# Reading a Nanobody Interface on a Cupin Domain, One Substitution at a Time

Look first at the surface to be covered. On this cupin domain-containing protein from *Arthrobacter*, it is mostly strand, with loops at its margins. Greasy and aromatic side chains share it with a striking number of acids. What should a binder bring to such a place?

The binder here is a nanobody, which meets the target through three loops, CDR1, CDR2 and CDR3. Structures and outcomes alike are computed, so every change in binding below is a forecast, not a measurement.

Target sequence: MSVKTAEWFSAPGLELEHQPIPAADVLAGNPGTAIRELEPLDGASVGIWEMTPGTATDTEAEEVFVVLSGKARIEFLDTGDFLDIAAGDVVRLRAGQRTAWTVTQTLRTVYFASE

Starting nanobody: EVQLQASGGGLVQAGGSLRLSCAASGRTDEIYVMAWFRQAPGKEREFVTAITWSDGSTSYTDSVKGRFTISRDNAKNTVYLEMNSLKPEDTAVYYCATGPNRRGRRPSSASRYTYWGQGTQVTVSS

This is the structural model for those sequences.
């Protein structure tokens, strides 16, 4: 999106195109993910991310995200700890964490990640 | 699983041009982004350029901006790297890579990419 004074758009209203999660990472259901990447901030990656219902594993990047909508559980596979997350929650993930995400209501987030 | 076949490398004099191709096959519904990386002898692999499959948006490392162009062909599941004004420092094995959408990783990060081709040699003589 291009604006004259500042850039803005409605993240909850943004239409996103989903792709299936690779089968090797799917534990249950047929979840998909979508992403809208934004211009980086001082080298940090910024974007909108969404996952539809299902369970899938991932290896995390160093990031903070804010949940805009939906419900999910994040299980941290190395420790057995978990978080139940919903709109308004702010989560910090560490690079290399092995996770399983179980989404029960399509989860949309804004993320900020360092590289 | 996605298989990638890179081709089009060769020997060219400085100032010359080459066009590389990377054809994808297999589970092409797992493709979100495709990229070129390169590795010169004795150096670490470095990012060259990437294109997002869905909207065609591109990124380039600074040293190739204005000289290299990445493009895609929907019908062939293929990306191209058009390399112009080649310099001896562009000499490297060029690898194509691809992967699904992933948050939190830049197109310039090798960790963004799940599948890698075998590479094609580009040699630029002075």
């Amino acid at each position: 999106m291009s604006v004259k004074t500042a850039e803005w758009f409605s993240a909850p209203g943004l239409e996103l195109e989903h792709q299936p999660i690779p089968a090797a990472d799917v534990l249950a259901g047929n979840p998909g993910t979508a992403i809208r990447e934004l211009e980086p901030l001082d080298g940090a990656s910024v974007g909108i991310w969404e996952m539809t219902p299902g369970t899938a594993t991932d290896t995390e990047a160093e990031e903070v995200f804010v949940v805009l909508s939906g419900k999910a559980r994040i299980e941290f596979l190395d420790t057995g700890d978990f978080l139940d997350i919903a709109a308004g929650d702010v989560v910090r993930l560490r690079a290399g964490q092995r996770t399983a995400w179980t989404v029960t209501q399509t989860l949309r987030t804004v993320y900020f990640a360092s590289e | 699983e996605v298989q990638l076949q890179a081709s089009g490398g060769g020997l060219v004099q400085a100032g010359g041009s080459l066009r590389l191709s990377c054809a994808a096959s297999g589970r092409t519904d797992e493709i979100y982004v495709m990229a070129w990386f390169r590795q010169a002898p004795g150096k670490e692999r470095e990012f060259v350029t990437a294109i997002t499959w869905s909207d065609g948006s591109t990124s380039y490392t600074d040293s190739v901006k204005g000289r290299f162009t990445i493009s895609r062909d929907n019908a062939k599941n293929t990306v191209y790297l058009e390399m112009n004004s080649l310099k001896p420092e562009d000499t490297a094995v060029y690898y194509c890579a691809t992967g699904p959408n992933r948050r939190g990783r830049r197109p310039s990060s090798a960790s963004r990419y799940t599948y890698w081709g075998q590479g094609t040699q580009v040699t630029v003589s002075s």

Numbering runs sequentially along each chain. On the target, Ile35, Trp49, Trp101 and Tyr111 offer hydrophobic or aromatic surface, while Glu37, Asp58, Glu60, Glu63 and Glu115 supply negative charge. The binder's CDR1 lies near Gln19, Pro22 and Ile35, and its arginine-rich CDR3 reaches the acids. Each candidate modifies the parent, the best design so far; the starting nanobody is the first parent.

## Y32V + T52I + N101I

Problem: Take one substitution in each loop: Y32V in CDR1, T52I in CDR2 and N101I in CDR3. Does the trio disrupt the binder's association with the target?

Solution: Yes, association is predicted to be disrupted, and the parent stays. In the parent, Tyr32 packs against the target's Gln19 and Ile35, and Asn101 hydrogen-bonds to Gln19 and Thr33. Thr52 has no steady contact. The model cannot place the new side chains confidently. Losing the aromatic ring at 32 may contribute, but nothing here isolates it.

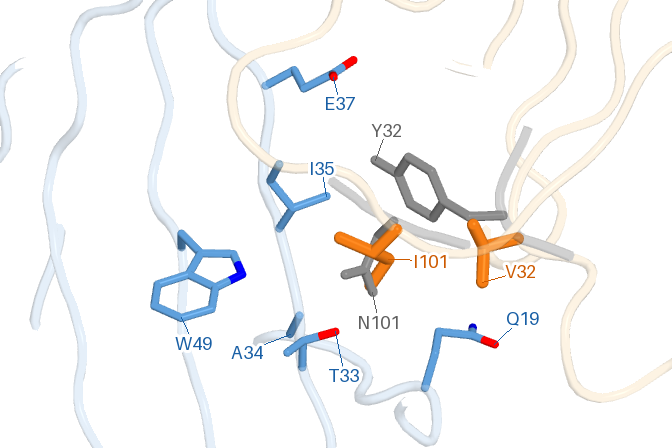
Close-up of Y32V and N101I, old side chains gray and new ones orange, with target residues Gln19, Thr33, Ala34, Ile35, Glu37 and Trp49 in blue. The close-ups each come from a single predicted structure, whose polar contacts are dashed; the description keeps to bonds found in a majority of the models.

## D29E + T52I

Problem: Consider D29E in CDR1 with T52I in CDR2. Does the pair raise, lower, or preserve binding to the target?

Solution: It lowers it, by prediction, and the parent stays. Asp29 only grazes the target's Gln19 and Pro20, and Thr52 touches nothing steadily. Glutamate even keeps the negative charge. The variant's side chains are not confidently placed, so the contacts leave this loss unexplained.

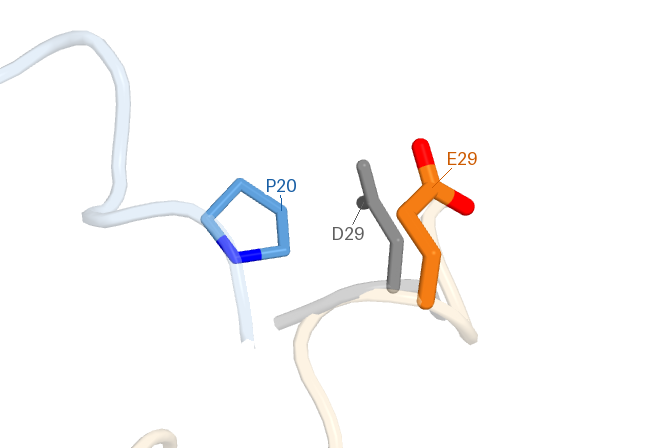
Close-up of D29E, with target residue Pro20.

## S54N + N101I + R102K

Problem: Suppose someone swaps in S54N in CDR2, with N101I and R102K in CDR3. Would that be an upgrade for binding?

Solution: Yes, a large predicted upgrade, and this candidate becomes the parent. Ile101 gives up the hydrogen bonds of Asn101 and packs against Gln19, Thr33, Ala34 and Ile35. Lys102 keeps the salt bridge to Asp58, and residue 54 still only brushes Glu17. Tyr32 gains a hydrogen bond to Glu37 but no longer packs on Gln19. A greasy side chain plausibly suits Ala34 and Ile35, though the three changes share the credit.

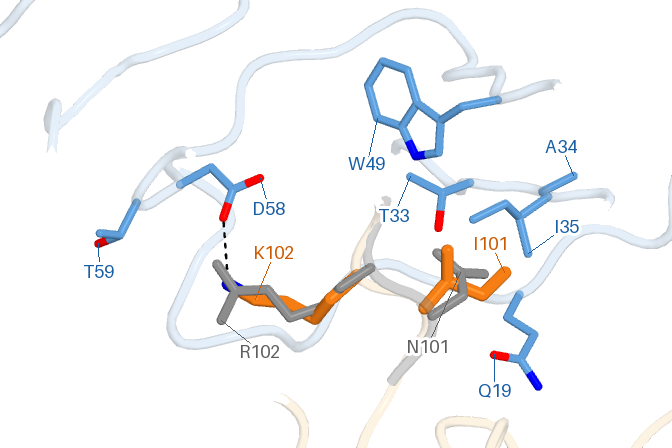
Close-up of N101I and R102K, with target residues Gln19, Thr33, Ala34, Ile35, Trp49, Asp58 and Thr59.

## Y32V + I101L + R105G

Problem: Now Y32V in CDR1 joins I101L and R105G in CDR3. Is this a gain-of-affinity combination?

Solution: No, it is predicted to reduce affinity greatly, and the parent stays. There, Tyr32 packs on Ile35 and hydrogen-bonds to Glu37, while Ile101 covers its hydrophobic patch. Arg105 hydrogen-bonds to the backbone of Thr59 and packs on Ala61 and Glu115. None of the replacements is confidently placed. Glycine has no side chain to replace arginine's contacts, which may be part of the cost.

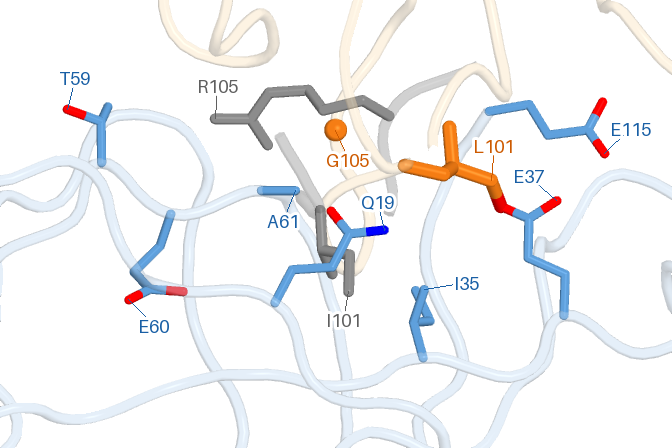
Close-up of I101L and R105G, with target residues Gln19, Ile35, Glu37, Thr59, Glu60, Ala61 and Glu115.

## D29E + A110K

Problem: D29E returns in CDR1, this time beside A110K in CDR3. Does the pair bring about stronger binding than that of the running best?

Solution: Yes, plainly stronger binding is predicted, and the candidate becomes the parent. Yet what changes at the interface? Residue 29 packs on Pro20 before and after, and residue 110 has no steady contact either way. The contacts do not explain the gain, and neither substitution can claim it alone.

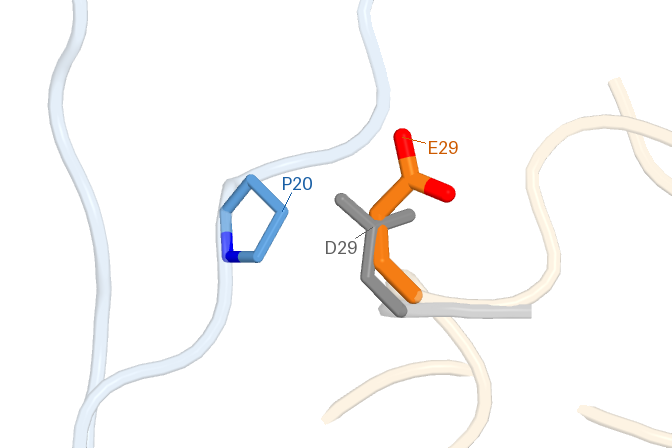
Close-up of D29E, with target residue Pro20.

## G104D + R105K + R106H

Problem: Three neighbors in CDR3 change together: G104D, R105K and R106H. Do they disrupt association with the target?

Solution: Yes, a severe disruption is predicted, and the parent stays. Gly104 lightly touches several residues, including Ala61, Tyr111 and Glu115. Asp104 packs on Glu63 and Ala113, but its negative charge sits close to Glu60 and Glu63, where repulsion is a likely cost. Lys105 loses the hydrogen bond to Thr59's backbone. His106 still packs on Glu115, with a side-chain hydrogen bond replacing the one from Arg106's backbone. Nearby, Arg103 gains a salt bridge to Asp58 but stops packing on Glu63.

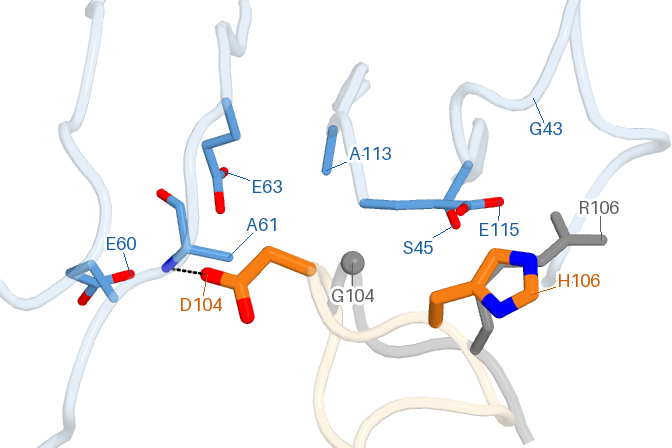
Close-up of G104D and R106H, with target residues Gly43, Ser45, Glu60, Ala61, Glu63, Ala113 and Glu115.

## E30L + R103Y

Problem: Consider E30L in CDR1 and R103Y in CDR3. Do they raise, lower, or preserve binding?

Solution: They lower it greatly, according to the prediction, and the parent stays. Its Glu30 packs on Pro22. Its Arg103 packs among Trp49, Glu63, Trp101 and Tyr111 and forms salt bridges with Glu60 and Glu63. Tyrosine could offer an aromatic ring but not the positive charge, a probable loss beside two acids. Neither new side chain has a reliable position in the model.

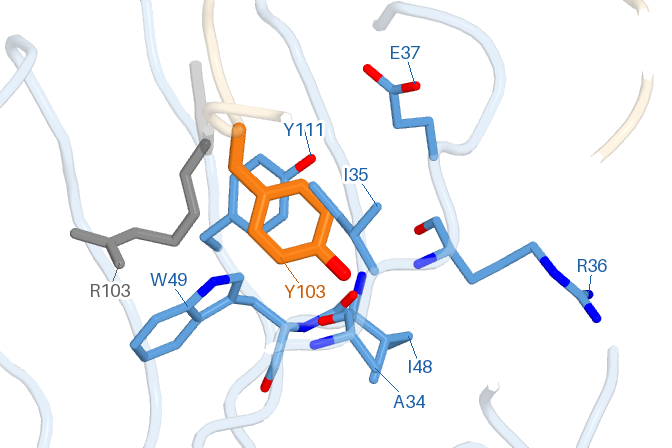
R103Y laid onto the earlier design's pose, with target residues Ala34, Ile35, Arg36, Glu37, Ile48, Trp49 and Tyr111.

## R27Y + Y32F + S109L

Problem: Suppose someone swaps in R27Y and Y32F in CDR1, plus S109L in CDR3. Is that an upgrade?

Solution: No, a steep downgrade is predicted, and the parent stays. Phe32 still packs on Ile35 but loses both the packing and the hydrogen bond to Glu37. Phenylalanine lacks tyrosine's hydroxyl, which likely accounts for the missing bond. The slight touches of Arg27 on Ala23 and Ser109 on Glu115 vanish, as does the hydrogen bond from Arg106's backbone to Glu115.

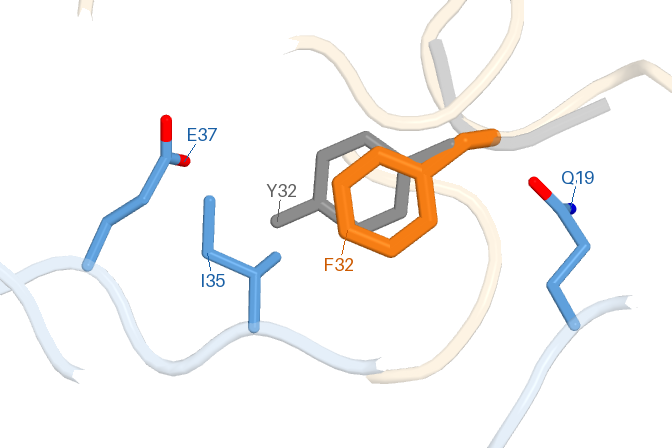
Close-up of Y32F, with target residues Gln19, Ile35 and Glu37.

## E29D + G104R + R106N

Problem: Here E29D in CDR1 meets G104R and R106N in CDR3. Is this a gain-of-affinity set?

Solution: No, affinity is predicted to fall sharply, and the parent stays. Glu29 packs on Pro20 there, Gly104 lightly touches residues from Ser45 to Glu115, and Arg106 packs on Glu115 while its backbone hydrogen-bonds to the same residue. The replacements cannot be placed with confidence. Arginine is far larger than glycine, so crowding at 104 is a reasonable suspicion.

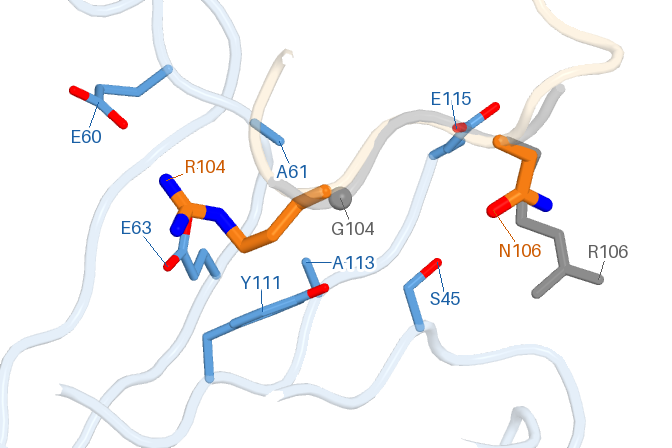
G104R and R106N laid onto the earlier design's pose, with target residues Ser45, Glu60, Ala61, Glu63, Tyr111, Ala113 and Glu115.

## R27Y + E29I + Y32H

Problem: All three substitutions now fall in CDR1: R27Y, E29I and Y32H. Does stronger binding result?

Solution: No, binding is predicted to weaken, and the parent stays. Ile29 keeps the packing on Pro20, but His32 retains only Ile35 and loses Glu37. Arg27's faint touch on Ala23 also goes. In CDR3, Ile101's backbone gains a hydrogen bond to Gln19, while Lys102 loses its salt bridge to Asp58. The reduced contact at 32 may matter, though it does not stand alone.

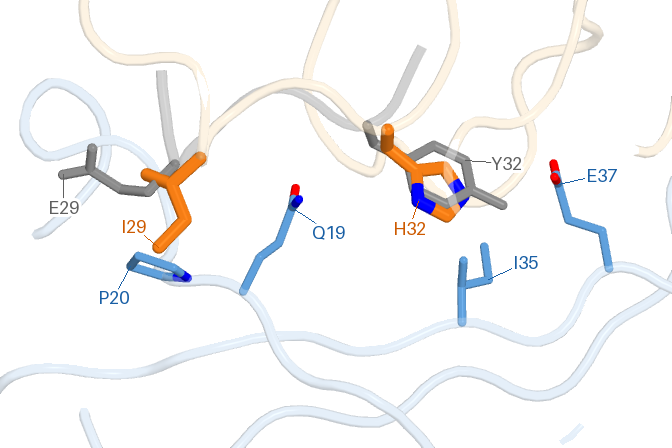
Close-up of E29I and Y32H, with target residues Gln19, Pro20, Ile35 and Glu37.

## I31L + R103D

Problem: Put I31L in CDR1 and R103D in CDR3. Do they disrupt association?

Solution: Yes, the model predicts a large disruption, and the parent stays. Ile31 hydrogen-bonds to Gln19 through its backbone, and Arg103 makes salt bridges with Glu60 and Glu63. Aspartate reverses the charge facing those acids, so repulsion plausibly replaces attraction. The variant's own contacts remain uncertain.

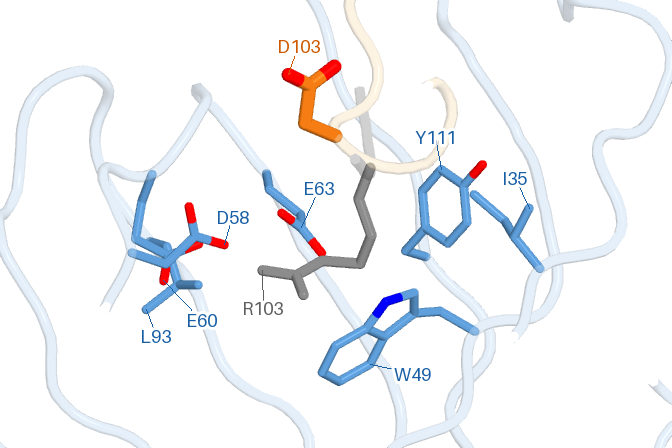
R103D laid onto the earlier design's pose, with target residues Ile35, Trp49, Asp58, Glu60, Glu63, Leu93 and Tyr111.

## Y32H + R103K + R105H

Problem: Consider Y32H in CDR1 with R103K and R105H in CDR3. Is binding raised, lowered, or preserved?

Solution: Lowered, the prediction says, and the parent stays. Lys103 keeps every listed contact of Arg103, including both salt bridges. His105 keeps the hydrogen bond to Thr59's backbone and adds packing on Ala61. His32, however, barely reaches Gln19 and Ile35. Lys102 loses Asp58, and Arg106's backbone loses Glu115, while Ile101's backbone gains Gln19. The weakened position 32 is one plausible source of the loss.

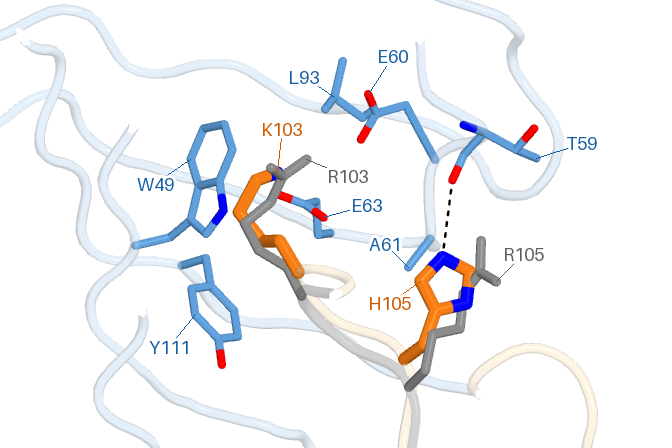
Close-up of R103K and R105H, with target residues Trp49, Thr59, Glu60, Ala61, Glu63, Leu93 and Tyr111.

## Y32N + G104D + R105N

Problem: Suppose someone swaps in Y32N in CDR1, with G104D and R105N in CDR3. An upgrade?

Solution: No, a major downgrade is predicted, and the parent stays. It has Tyr32 on Ile35 and Glu37, Gly104 in light contact with its surroundings, and Arg105 hydrogen-bonded to Thr59's backbone. The new side chains lack dependable positions. A negative charge at 104 again looks ill-suited to this acidic neighborhood, but the other two changes may also contribute.

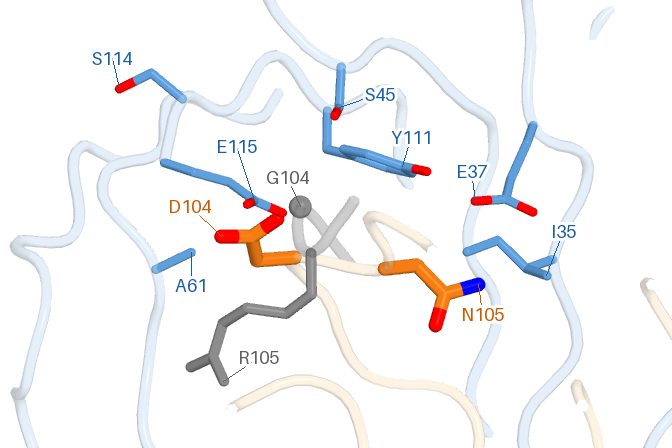
G104D and R105N laid onto the earlier design's pose, with target residues Ile35, Glu37, Ser45, Ala61, Tyr111, Ser114 and Glu115.

## V33A + T52I + S111A

Problem: One substitution falls in each loop: V33A in CDR1, T52I in CDR2 and S111A in CDR3. Does affinity improve?

Solution: Yes, a plain improvement is predicted, and the candidate becomes the parent. Positions 33 and 111 have no steady target contact before or after. Ile52 now lightly touches Glu37, and Arg106 gains packing on Gly43. These modest changes do not fully explain the result, nor do they show which substitution matters.

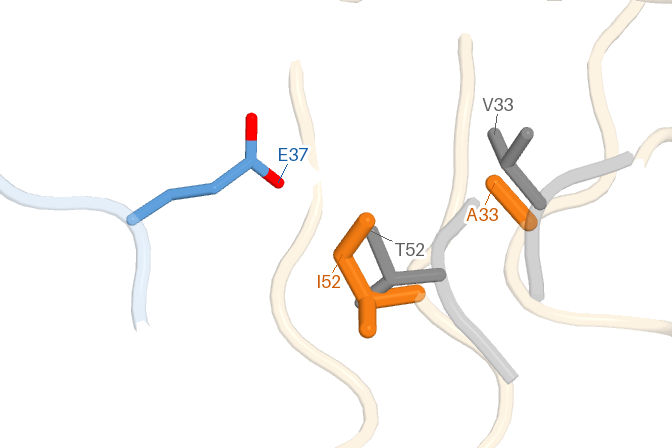
Close-up of V33A and T52I, with target residue Glu37.

## R27L + G104E + S109Y

Problem: R27L in CDR1 combines with G104E and S109Y in CDR3. Is binding stronger than the running best's?

Solution: No, it is predicted to be far weaker, and the parent stays. Arg27 barely meets Ala23, Gly104 makes only light contacts, and Ser109 hydrogen-bonds to Glu115. The model gives no trustworthy placement for the replacements. Glutamate brings both bulk and negative charge to 104, a likely poor match for nearby Glu115.

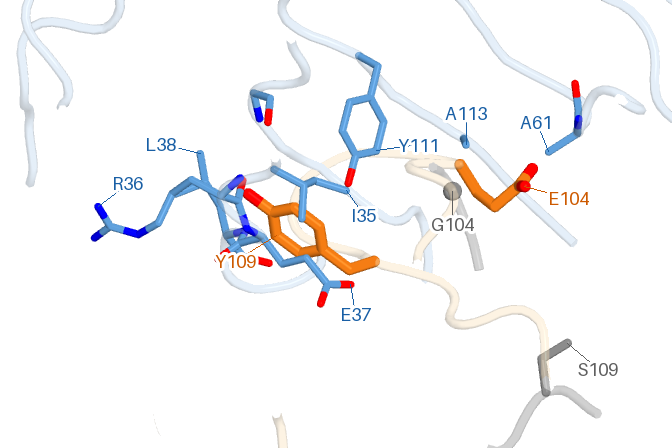
G104E and S109Y laid onto the earlier design's pose, with target residues Ile35, Arg36, Glu37, Leu38, Ile48, Ala61, Tyr111 and Ala113.

## E30Y + Y32N + R106N

Problem: Two CDR1 substitutions, E30Y and Y32N, join R106N in CDR3. Do they disrupt association?

Solution: Yes, some disruption is predicted, and the parent stays. Tyr30 actually adds contacts: it packs on Pro20 as well as Pro22 and hydrogen-bonds to Ala23's backbone. Asn54 gains a hydrogen bond to Ile35's backbone. But Asn32 only skims Gln19, Ile35 and Glu37. Asn106 keeps its bond to Gly43's backbone, packs on Ser45 instead of Gly43, and loses the backbone bond to Glu115. The gains apparently do not cover the losses.

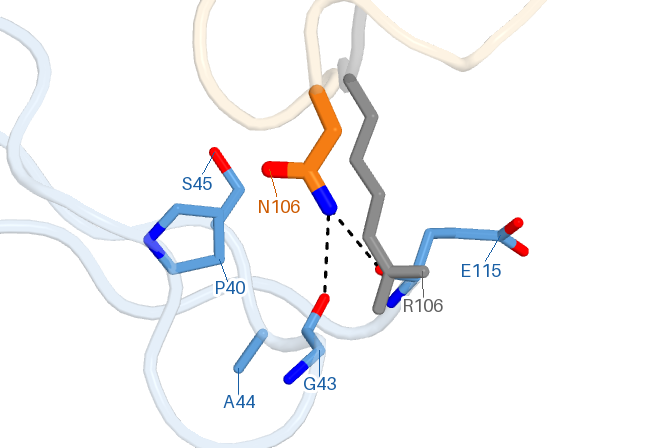
Close-up of R106N, with target residues Pro40, Gly43, Ala44, Ser45 and Glu115.

## I101A + R106K + R112D

Problem: Consider three CDR3 substitutions: I101A, R106K and R112D. Do they raise, lower, or preserve binding?

Solution: They lower it severely, by prediction, and the parent stays. Ala101 packs only on Ile35, losing Gln19, Thr33 and Ala34. Lys106 gains a salt bridge to Glu115 but gives up Gly43. Asp112 loses Arg112's salt bridge to Glu37, as expected when the charge is reversed. In CDR1, Tyr32 also loses Glu37 and Ile31's backbone loses Gln19, though Glu30 gains a hydrogen bond to Ala23's backbone.

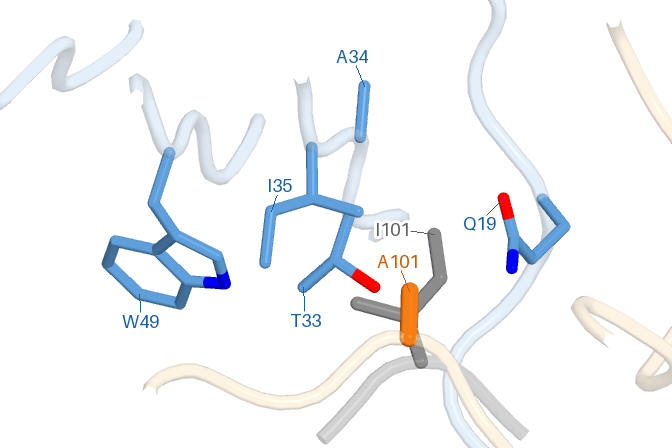
Close-up of I101A, with target residues Gln19, Thr33, Ala34, Ile35 and Trp49.

## E29F + N54S + I101P

Problem: Suppose someone swaps in E29F in CDR1, N54S in CDR2 and I101P in CDR3. Is that an upgrade?

Solution: No, a large downgrade is predicted, and the parent stays. Phe29 packs on Pro20, but Ser54 merely brushes Glu17, where Asn54 forms a hydrogen bond. Pro101 keeps Gln19, Ala34 and Ile35 but drops Thr33. Elsewhere, Glu30 stops packing on Pro22, Ile31's backbone loses Gln19, and Arg106 no longer packs on Gly43. Serine's shorter side chain may explain the lost bond at 54, but not the whole decline.

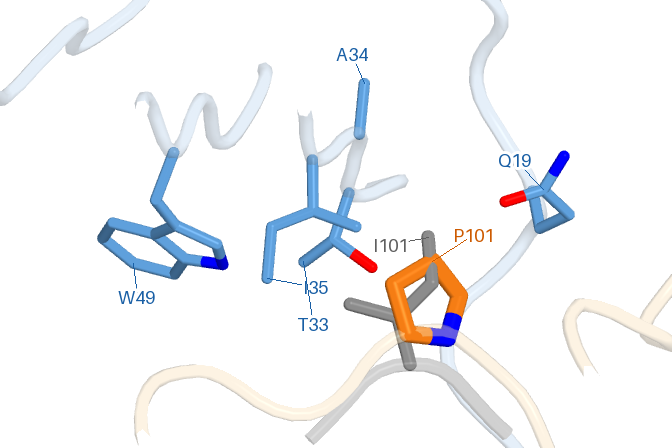
Close-up of I101P, with target residues Gln19, Thr33, Ala34, Ile35 and Trp49.

## The design that stands

The overall best is the parent formed by V33A + T52I + S111A, which also carries S54N, N101I, R102K, D29E and A110K. Its predicted binding is far stronger than the starting nanobody's.

Final nanobody: EVQLQASGGGLVQAGGSLRLSCAASGRTEEIYAMAWFRQAPGKEREFVTAIIWNDGSTSYTDSVKGRFTISRDNAKNTVYLEMNSLKPEDTAVYYCATGPIKRGRRPSSKARYTYWGQGTQVTVSS

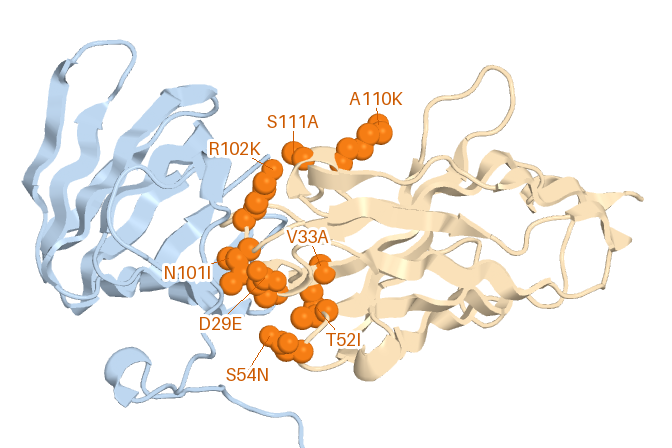
The whole final complex, target pale blue and binder pale orange, with side chains that differ from the start shown as orange spheres.

## What this target wants from a binder

The predictions favor matching each part of the surface with its own chemistry. At binder position 101, that means a compact, greasy side chain: isoleucine covers Gln19, Thr33, Ala34 and Ile35, and every set replacing it with leucine, alanine or proline does worse. At 32, keep tyrosine, which pairs an aromatic ring with a hydrogen bond to Glu37. Valine, phenylalanine, histidine and asparagine all appear in losing sets, though never alone.

Facing the acids, favor positive charge. Arg103 serves Glu60 and Glu63, and Arg112 serves Glu37. Lysine at 103 preserves the contacts, so its losing set does not condemn it. Arg105 and Arg106 also look worth keeping, with less certainty about each. At 104, keep glycine: aspartate, glutamate and arginine all sit in sets with large predicted losses, so avoid bulk there, and especially added negative charge.

At the edges, Asn54 can hydrogen-bond to Glu17, and Ser109 to Glu115. Be more cautious about 29, 52 and 110: D29E and T52I each appear in both losing and winning sets, and A110K has no contact to explain its part. There the company a substitution keeps may matter as much as the substitution itself.